User: The target is a helix-hairpin-helix domain-containing protein from Congzhengia, possibly a single domain of it: MQNVNRSVIMQPENDVTFDQPQPEAVQSAVPQVININTATKEELMLLSGIGADKAEKIIEYREKEPFKKPKDITKVKGIGEKTYEALADKICVE

The starting antibody Fv is: VH: QVQLQQSGAEVKKPGSSVKVSCKASGGNFRNNDISWVRQAPGQGLEWMGGIAGYDGTANYAQKFQGRVTITADESTSTAYMELSSLRSEDTAVYYCAQSQPGIVVIEYWGKGTLVTVSS VL: SYVLTQPPSASGTPGQRVAISCSGSNSNDGDQPIHWYQQLPGAAPKLLIYSSSRRLSGVPDRFSGSNSGTSASLAISRLQSEDEADYYCAAYDDSAASFVFGGGTKVTVL

Folding the sequences together gives this model.
Amino acid sequence: MQNVNRSVIMQPENDVTFDQPQPEAVQSAVPQVININTATKEELMLLSGIGADKAEKIIEYREKEPFKKPKDITKVKGIGEKTYEALADKICVE
Amino acid sequence: QVQLQQSGAEVKKPGSSVKVSCKASGGNFRNNDISWVRQAPGQGLEWMGGIAGYDGTANYAQKFQGRVTITADESTSTAYMELSSLRSEDTAVYYCAQSQPGIVVIEYWGKGTLVTVSS
Amino acid sequence: SYVLTQPPSASGTPGQRVAISCSGSNSNDGDQPIHWYQQLPGAAPKLLIYSSSRRLSGVPDRFSGSNSGTSASLAISRLQSEDEADYYCAAYDDSAASFVFGGGTKVTVL
């Protein structure tokens, strides 16, 4: 499968959820950009420098106020300018 | 599609050093992250270290700290891993592997370079 | 340092389902993104599953991944002879800035 957005490809395997077992997971490419307003904790942790604690803090921050621009990730405690510079091309807000 | 071309097999004596190269083609080398992973005969995969393409920062597994140096040359799209003070237990296949910059998933692998350390 | 533990082997006959566990040294591994690699005999490893359950393009749908609160799992349904390989789980340890592989599981198709 070819997908001009993100993938080169594909049909998925099952993704385990408590609400709804999926019959077939959608095939996907490793993401080139991660939306910091909508990404799951696990997806945020794909970002270099973003461990479990920082991912939780990103989620806590966006629940109060969505990020308006990618650089606003630096408003999250523990995420400074150097971390943002490493991630700037890999995050979006929509 | 990214292709990673590694230098050829090497035979080394204990106490010497080896430098393995990894040239990227068919994709964006700029800002991509390169990891080095080794596999001794009959053994599992062992991450040695990596280099961030964004700023050239290298990180090393604790086991290899002080013996391994990872570098990159953007102009030739080539990463290098140098392992010093070789011992017989360093006999292994050495893989380079690529991640997108800032994404901590190793995605594409080279074919490996066999390094044999013997007297 | 962070350690990933896998069984050393697993086996099944063609058509069966085989599952491989992967446990981190942290008991709350349900949130840890776990990646899975296949290494066919004589070949370099190849990414199958990333972020616990995301199957890469070109990987057959009989490969699936999951992550519960205690461990991650790779399942191979409808086992085929070409699935005979070594399988590795992996994760990034952010605190050590290090990528970590499990010890590997040799899957044998009987």
């Amino acid at each position: 499968m070819q997908n001009v957005n993100r993938s080169v490809i594909m049909q998925p395997e099952n993704d385990v959820t408590f609400d709804q077992p999926q019959p077939e997971a959608v095939q996907s490419a490793v993401p080139q950009v991660i939306n910091i307003n909508t990404a799951t904790k696990e997806e945020l942790m794909l970002l270099s420098g973003i461990g479990a604690d920082k991912a939780e803090k990103i989620i806590e921050y966006r629940e109060k106020e969505p990020f308006k621009k990618p650089k606003d990730i630096t408003k999250v405690k523990g995420i400074g300018e150097k971390t943002y510079e490493a991630l700037a091309d890999k995050i979006c807000v929509e | 599609q990214v292709q990673l071309q590694q230098s050829g097999a090497e035979v080394k004596k204990p106490g010497s050093s080896v430098k393995v190269s990894c040239k990227a083609s068919g994709g964006n080398f700029r800002n991509n992250d390169i990891s080095w992973v080794r596999q001794a005969p009959g053994q599992g995969l062992e991450w040695m270290g990596g280099i961030a393409g964004y700023d050239g920062t290298a990180n090393y597994a604790q086991k290899f700290q002080g013996r391994v140096t990872i570098t990159a040359d953007e102009s030739t799209s080539t990463a290098y891993m140098e392992l010093s003070s070789l011992r017989s237990e360093d006999t292994a296949v050495y893989y380079c592997a690529q991640s997108q910059p800032g994404i901590v998933v190793i995605e594409y692998w080279g074919k490996g370079t066999l390094v044999t350390v013997s007297s | 340092s962070y350690v990933l533990t896998q069984p050393p082997s697993a086996s099944g006959t063609p058509g069966q389902r085989v599952a491989i566990s992967c446990s981190g040294s942290n008991s709350n591994d349900g949130d840890q993104p776990i990646h899975w690699y296949q290494q066919l005999p004589g070949a370099a490893p190849k990414l199958l599953i990333y972020s616990s359950s995301r199957r890469l393009s070109g990987v057959p749908d009989r490969f699936s991944g999951s992550n519960s609160g205690t461990s991650a799992s790779l399942a191979i349904s409808r086992l085929q002879s070409e699935d005979e390989a070594d399988y590795y789980c992996a994760a990034y340890d952010d605190s050590a800035a290090s990528f970590v592989f499990g010890g590997g599981t040799k899957v044998t198709v009987l």

Where is the site?

Reply: It spans the target's loop around Val30, the stretch from Thr40 to Asp53, and a patch from Ala86 to Lys90. Numbering is sequential along each chain. All structures and binding outcomes here are computed, not measured. Each mutant is compared with the parent sequence, the best design so far.

User: My colleague thinks heavy-chain Val104 to Ala with light-chain Gln32 to His binds more poorly. Is that true?

Reply: Yes, predicted binding is weaker. Ala104 keeps the backbone hydrogen bond to target Leu46 but loses valine's packing against target Leu46 and Ser48. That plausibly matters more than the change at peripheral light-chain position 32.

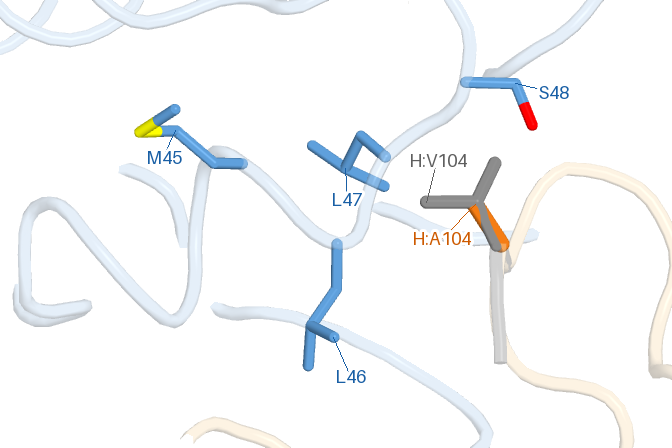
Heavy-chain Val104 to Ala, with the old side chain gray, the new one orange, and target Met45 through Ser48 blue. Throughout, dashed lines are the polar contacts of just the one model drawn; the text follows the consensus of the predictions, so the two can differ.

User: Is binding lower or higher after light-chain Ala96 to Leu and Phe99 to Trp?

Reply: Higher, the predictions say, and this becomes the parent sequence. Neither position contacts the target steadily, before or after, so the effect may be indirect. The pose shifts, bringing light-chain Pro33 against target Leu46 and light-chain Arg54 against target Glu43.

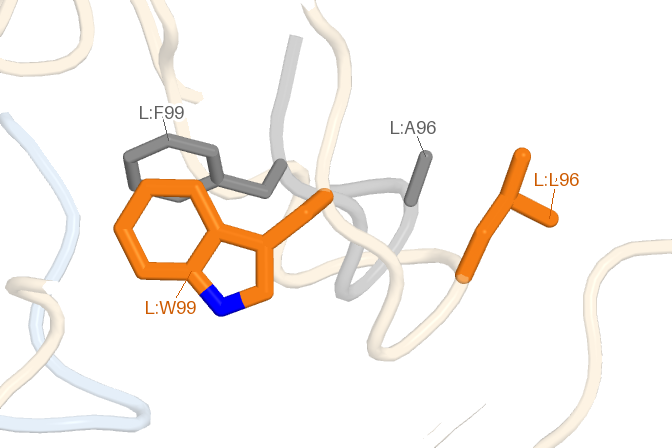
Light-chain Ala96 to Leu and Phe99 to Trp, with no target residue near enough to draw.

User: Would heavy-chain Pro101 to Lys tighten or loosen the grip?

Reply: It tightens the predicted grip greatly and is carried forward. Proline rests against target Lys90, whereas lysine hydrogen-bonds to the backbone of target Glu85 and Ala86, and its own backbone bonds to Lys90. A long, amine-tipped side chain probably suits the carbonyls near this helix end.

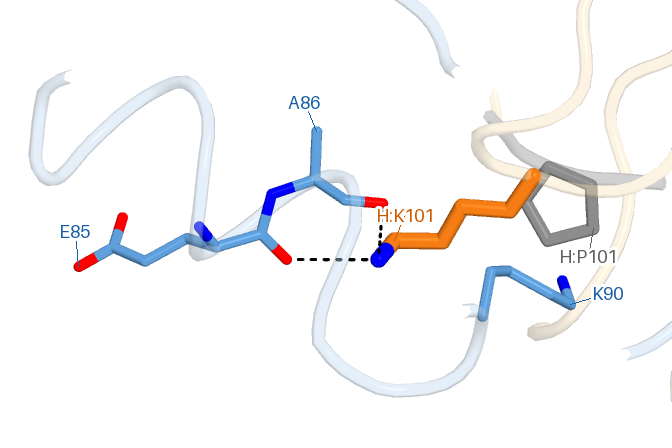
Heavy-chain Pro101 to Lys beside target Glu85, Ala86 and Lys90.

User: Would a mutant with heavy-chain Ile103 to Val and light-chain Asp94 to Leu lose grip?

Reply: Yes, its modelled grip loosens sharply. Val103 still meets target Lys90, and Leu94 settles against target Gly49, which aspartate only grazes. Heavy-chain Gln100 loses its packing with target Gln32, but the contacts hardly explain so large a drop.

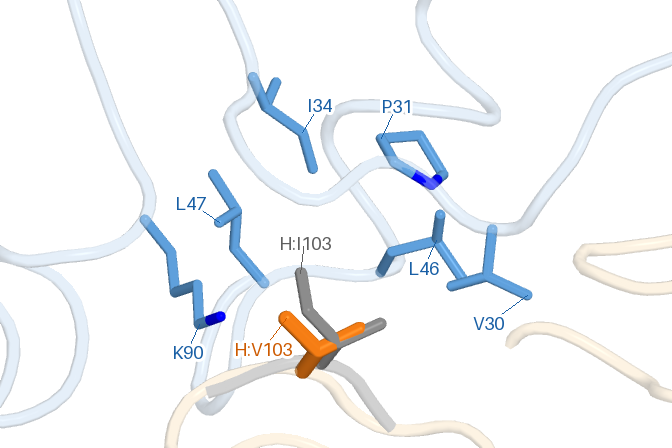
Heavy-chain Ile103 to Val among target Ile34, Leu47 and Lys90.

User: Does heavy-chain Glu107 to Val with light-chain Pro33 to Trp strengthen or weaken the complex?

Reply: It weakens the predicted complex greatly. Val107 retains contact with target Val30. Trp33 adds target Glu42 to proline's Met45 contact, but light-chain Ser51 loses its hold on target Glu42 and Leu46. The bulky ring may displace its neighbours.

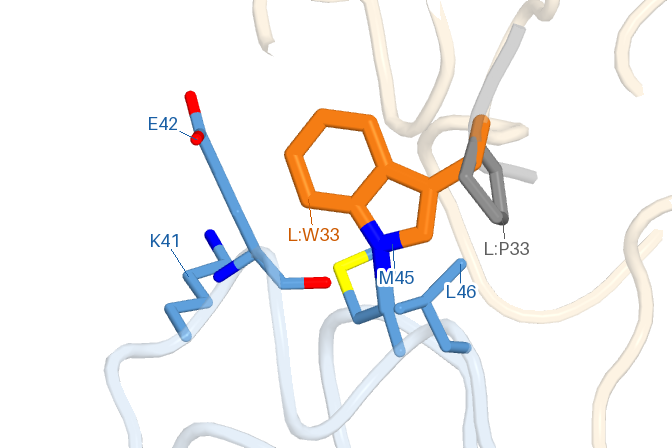
Light-chain Pro33 to Trp, overlaid in the new pose near target Glu42 and Met45.

User: Do light-chain Pro33 to Gly and Leu56 to Pro favour binding or disfavour it?

Reply: They strongly disfavour it in the model. Gly33 gives up most of the packing against target Met45, and Pro56 loses leucine's faint contact with target Ala29 and Val30. Both mutations also alter backbone flexibility, which could unsettle the loops.

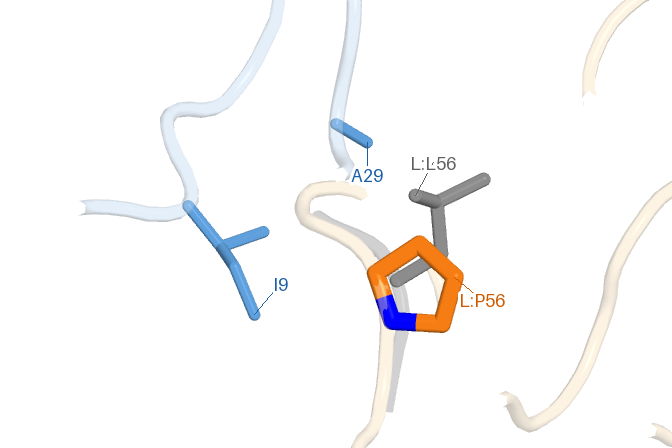
Light-chain Leu56 to Pro, overlaid in the new pose near target Ile9 and Ala29.

User: Is my colleague right that heavy-chain Ile103 to Glu with light-chain Ser51 to His binds more poorly?

Reply: Yes, far more poorly by prediction, though the pose is too uncertain to assign new contacts. In the parent sequence, Ile103 lies against target Lys90, while Ser51 bonds to the target's Glu42 backbone and touches Leu46. Either mutation could be responsible.

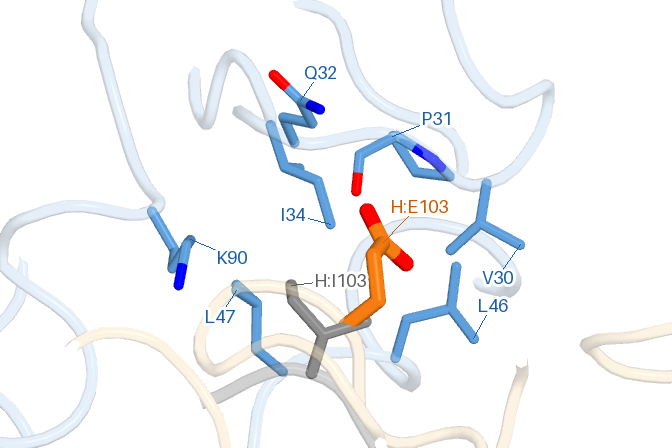
Heavy-chain Ile103 to Glu, placed on the parent's pose near target Ile34, Leu47 and Lys90.

User: Is binding lower or higher after heavy-chain Glu107 to Tyr and light-chain Asp31 to Ser?

Reply: Lower, as computed. Position 107 trades target Val30 for Gln27, while position 31 stays marginal. Light-chain Arg54 also loses its hydrogen bond to target Thr40, and new contacts elsewhere apparently fail to compensate.

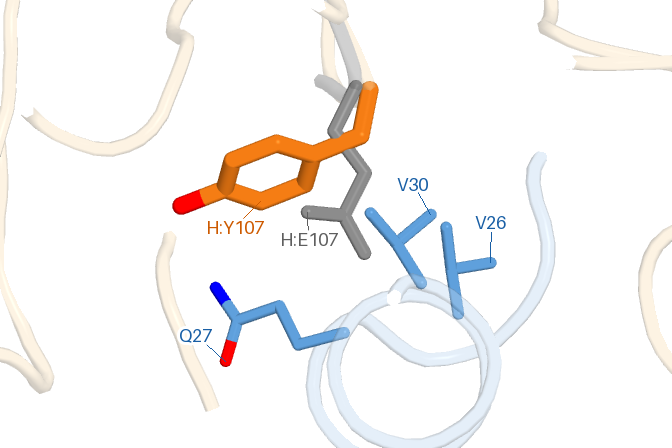
Heavy-chain Glu107 to Tyr, overlaid in the new pose near target Gln27 and Val30.

User: Would light-chain Asp29 to Arg and Ser51 to Arg tighten or loosen the grip?

Reply: They loosen the predicted grip greatly. Asp29's unfavourable approach to target Asp53 disappears, and Arg51 forms a salt bridge with target Glu43. However, serine's bond to the target's Glu42 backbone goes, as do light-chain Arg54's bond to target Thr40 and packing against Glu43. The arginines may crowd each other.

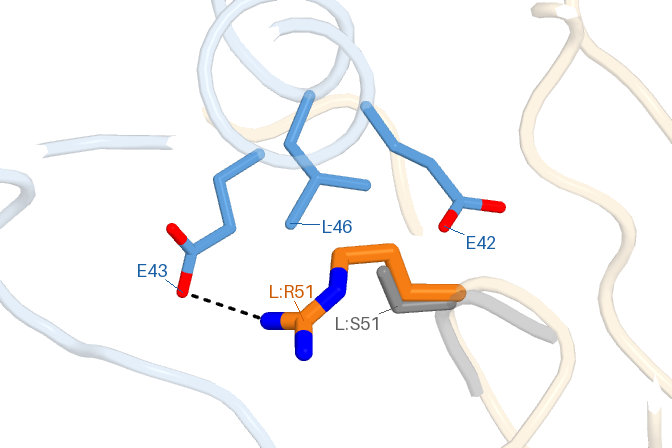
Light-chain Ser51 to Arg, overlaid in the new pose near target Glu42, Glu43 and Leu46.

User: Would a heavy-chain Gly102 to Tyr mutant lose grip?

Reply: Yes, its grip is expected to loosen. Tyrosine keeps the backbone bond to target Ser48 and adds packing against Ser48 and Ala86, but heavy-chain Lys101 loses its bond to target Ala86. The ring seems too large here.

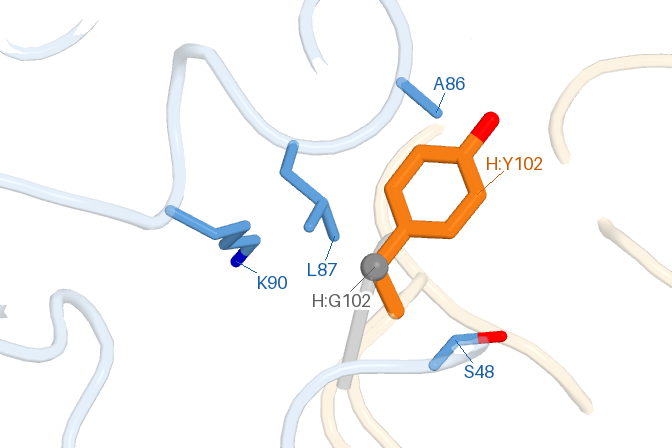
Heavy-chain Gly102 to Tyr beside target Ser48 and Ala86.

User: Does heavy-chain Gly102 to Ser with light-chain Asp29 to Ile strengthen or weaken the complex?

Reply: It strengthens the modelled complex, giving a new parent sequence. Ser102 keeps the backbone bond to target Ser48 and adds a bond to the target's Ala86 backbone. Ile29 removes a negative charge near target Asp53, and heavy-chain Lys101 gains a salt bridge with target Asp89. Either mutation may contribute.

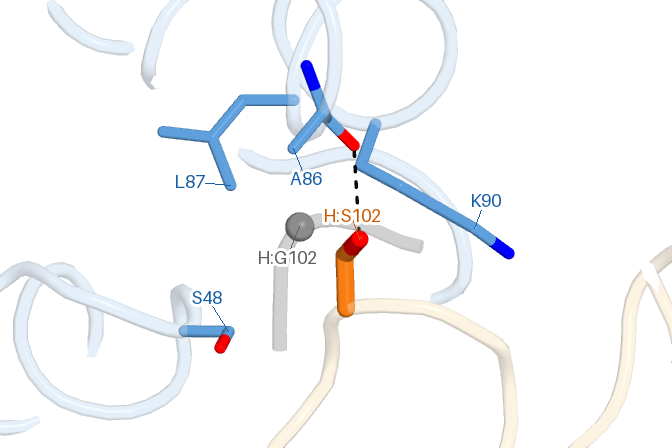
Heavy-chain Gly102 to Ser beside target Ser48 and Ala86.

User: Does heavy-chain Ile103 to Glu with light-chain Gln32 to Phe favour binding or disfavour it?

Reply: It strongly disfavours predicted binding. Glu103 adds a salt bridge to the existing contact with target Lys90, but heavy-chain Lys101 loses its bond to target Ala86. Position 32 still only brushes target Met45. Partly burying a carboxylate may cost more than the bridge returns.

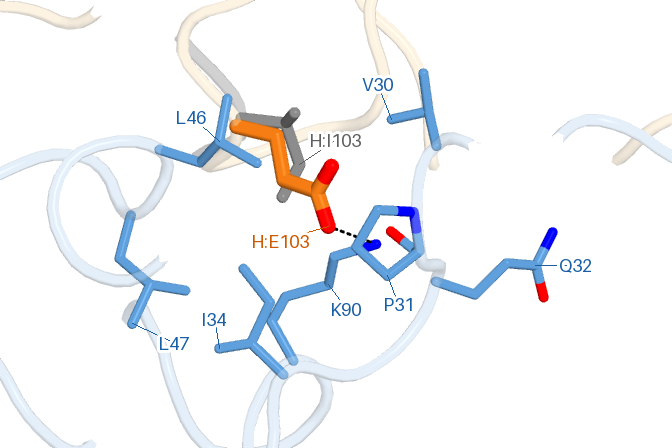
Heavy-chain Ile103 to Glu among target Ile34, Leu47 and Lys90.

User: My colleague expects poorer binding from heavy-chain Ser102 to Gly with light-chain Gln32 to Lys. Do you agree?

Reply: No, predicted binding is comparable, and the parent sequence stays. Glycine loses the bond to target Ala86 but keeps the one to Ser48, while Lys32 remains peripheral. Serine's extra bond therefore looks dispensable, unless the lysine compensates.

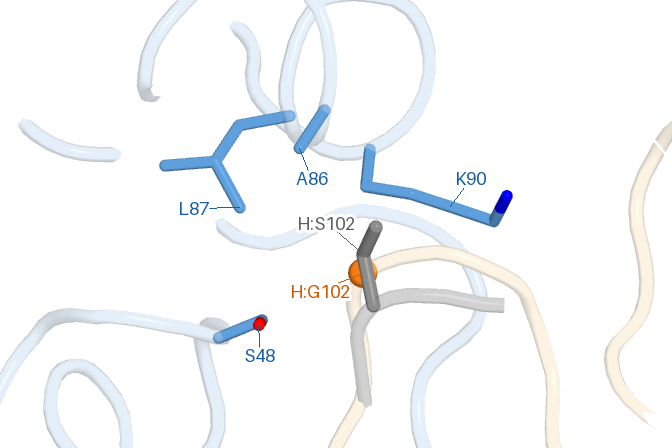
Heavy-chain Ser102 to Gly beside target Ser48 and Ala86.

User: Is binding lower or higher after light-chain Ser51 to Gln?

Reply: Neither; computed binding is essentially unchanged, so serine stays. Glutamine preserves the bond to the target's Glu42 backbone and adds packing against Glu42 and Leu46. Heavy-chain Val105 loses contact with that leucine, perhaps cancelling the gain.

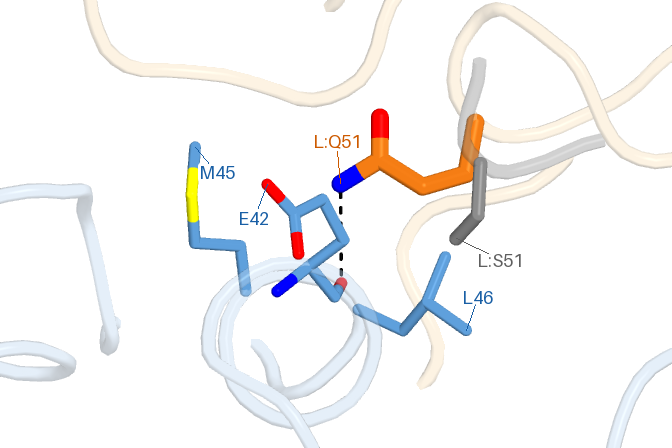
Light-chain Ser51 to Gln beside target Glu42, Met45 and Leu46.

User: Would light-chain Arg54 to Lys and Arg55 to Leu tighten or loosen the grip?

Reply: Likely neither, by prediction, and they are not kept. Lys54 loses the bond to target Thr40 but retains the Glu43 salt bridge, suggesting that positive charge suffices. Leu55 moves its backbone bond from target Gln27 to Ser28.

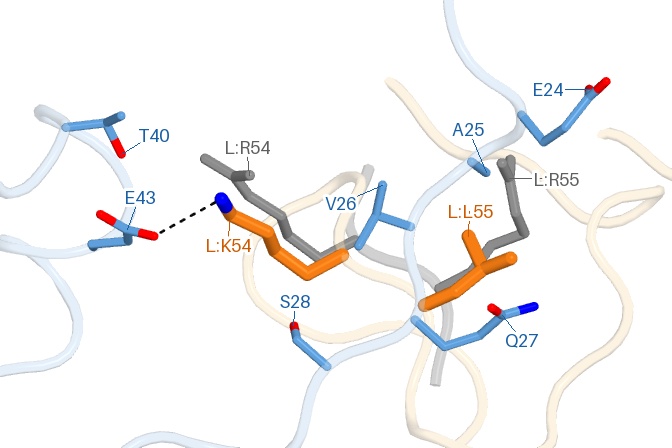
Light-chain Arg54 to Lys and Arg55 to Leu near target Gln27, Ser28, Thr40 and Glu43.

User: Would a mutant with heavy-chain Asn31 to Gln and light-chain Arg55 to Lys lose grip?

Reply: No, its modelled grip is about the same, and the parent sequence stands. Heavy-chain position 31 only skims target Asp89 either way. Lys55 loses the backbone bond to target Gln27, apparently at little cost.

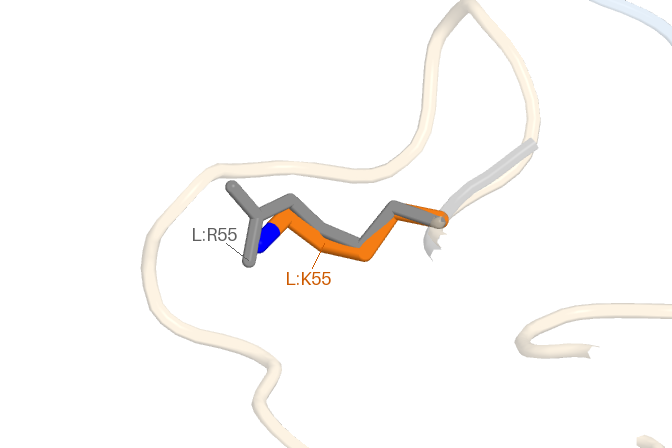
Light-chain Arg55 to Lys, overlaid in the new pose with no target residue near enough to draw.

User: Does light-chain Arg55 to Gln strengthen or weaken the complex?

Reply: It does neither in the predictions, so arginine stays. Glutamine replaces the backbone pairing at target Gln27 with hydrogen bonds to both Gln27 and Ser28. Bonds to this possibly flexible loop may bring little net benefit.

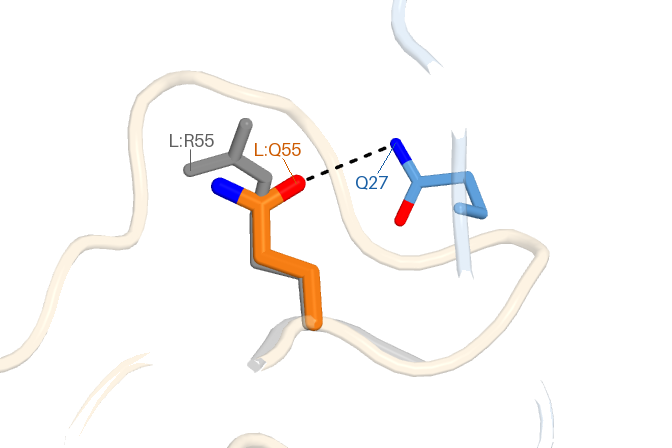
Light-chain Arg55 to Gln, overlaid in the new pose beside target Gln27.

User: Does heavy-chain Lys101 to Gly with light-chain Asp31 to Lys favour binding or disfavour it?

Reply: It is predicted to disfavour binding strongly. Gly101 loses the bond to target Ala86 and the Asp89 salt bridge. Lys31 loses aspartate's bond to the target's Ala52 backbone and most contact with Gly51. Lys101's earlier benefit suggests its removal matters, though both mutations may hurt.

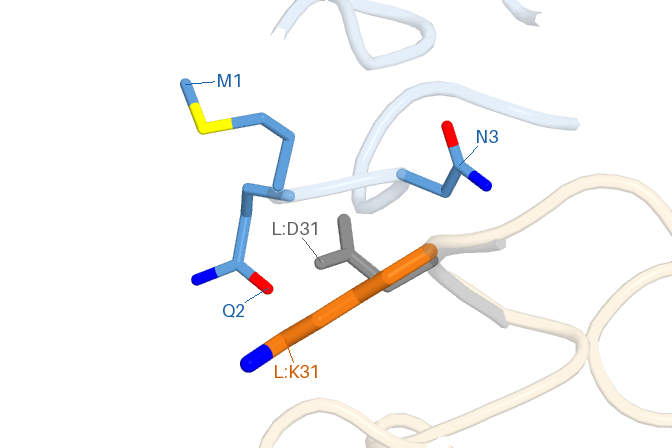
Light-chain Asp31 to Lys, overlaid in the new pose near target Met1, Gln2 and Asn3.

User: Which design is best overall?

Reply: The one combining heavy-chain Lys101 and Ser102 with light-chain Ile29, Leu96 and Trp99. It has a confidently modelled interface and far better predicted binding than the start: VH: QVQLQQSGAEVKKPGSSVKVSCKASGGNFRNNDISWVRQAPGQGLEWMGGIAGYDGTANYAQKFQGRVTITADESTSTAYMELSSLRSEDTAVYYCAQSQKSIVVIEYWGKGTLVTVSS VL: SYVLTQPPSASGTPGQRVAISCSGSNSNIGDQPIHWYQQLPGAAPKLLIYSSSRRLSGVPDRFSGSNSGTSASLAISRLQSEDEADYYCAAYDDSLASWVFGGGTKVTVL

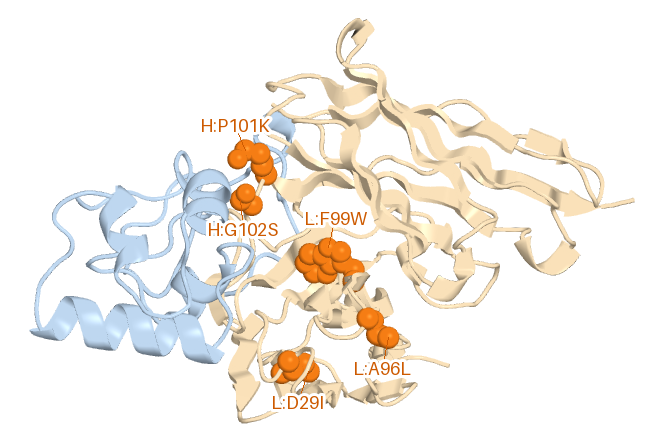
The whole final complex, with the target pale blue, the binder pale orange and mutated side chains as orange spheres.

User: What does this target want from a binder?

Reply: The predictions favour a heavy-chain loop whose backbone at positions 102 and 104 pairs with target Ser48 and Leu46. Within it, they favour Lys101 reaching target Ala86 and Asp89, the clearest single gain, followed by a small residue at 102 and hydrophobic Ile103 and Val104.

On the light chain, they favour Pro33 against target Met45, serine or glutamine at 51 bonding to target Glu42, and a positive charge at 54 facing target Glu43. Light-chain Tyr50, never varied, covers the target's Val30 loop. Light-chain Leu96 and Trp99 help as a pair without steady contact, while position 55 tolerates variety.

They disfavour tyrosine at heavy-chain 102. On evidence from paired mutations only, they also discourage replacing heavy-chain Lys101, Ile103, Val104 or Glu107, replacing light-chain Pro33, or putting histidine or arginine at light-chain 51. An added salt bridge alone does not ensure better predicted binding.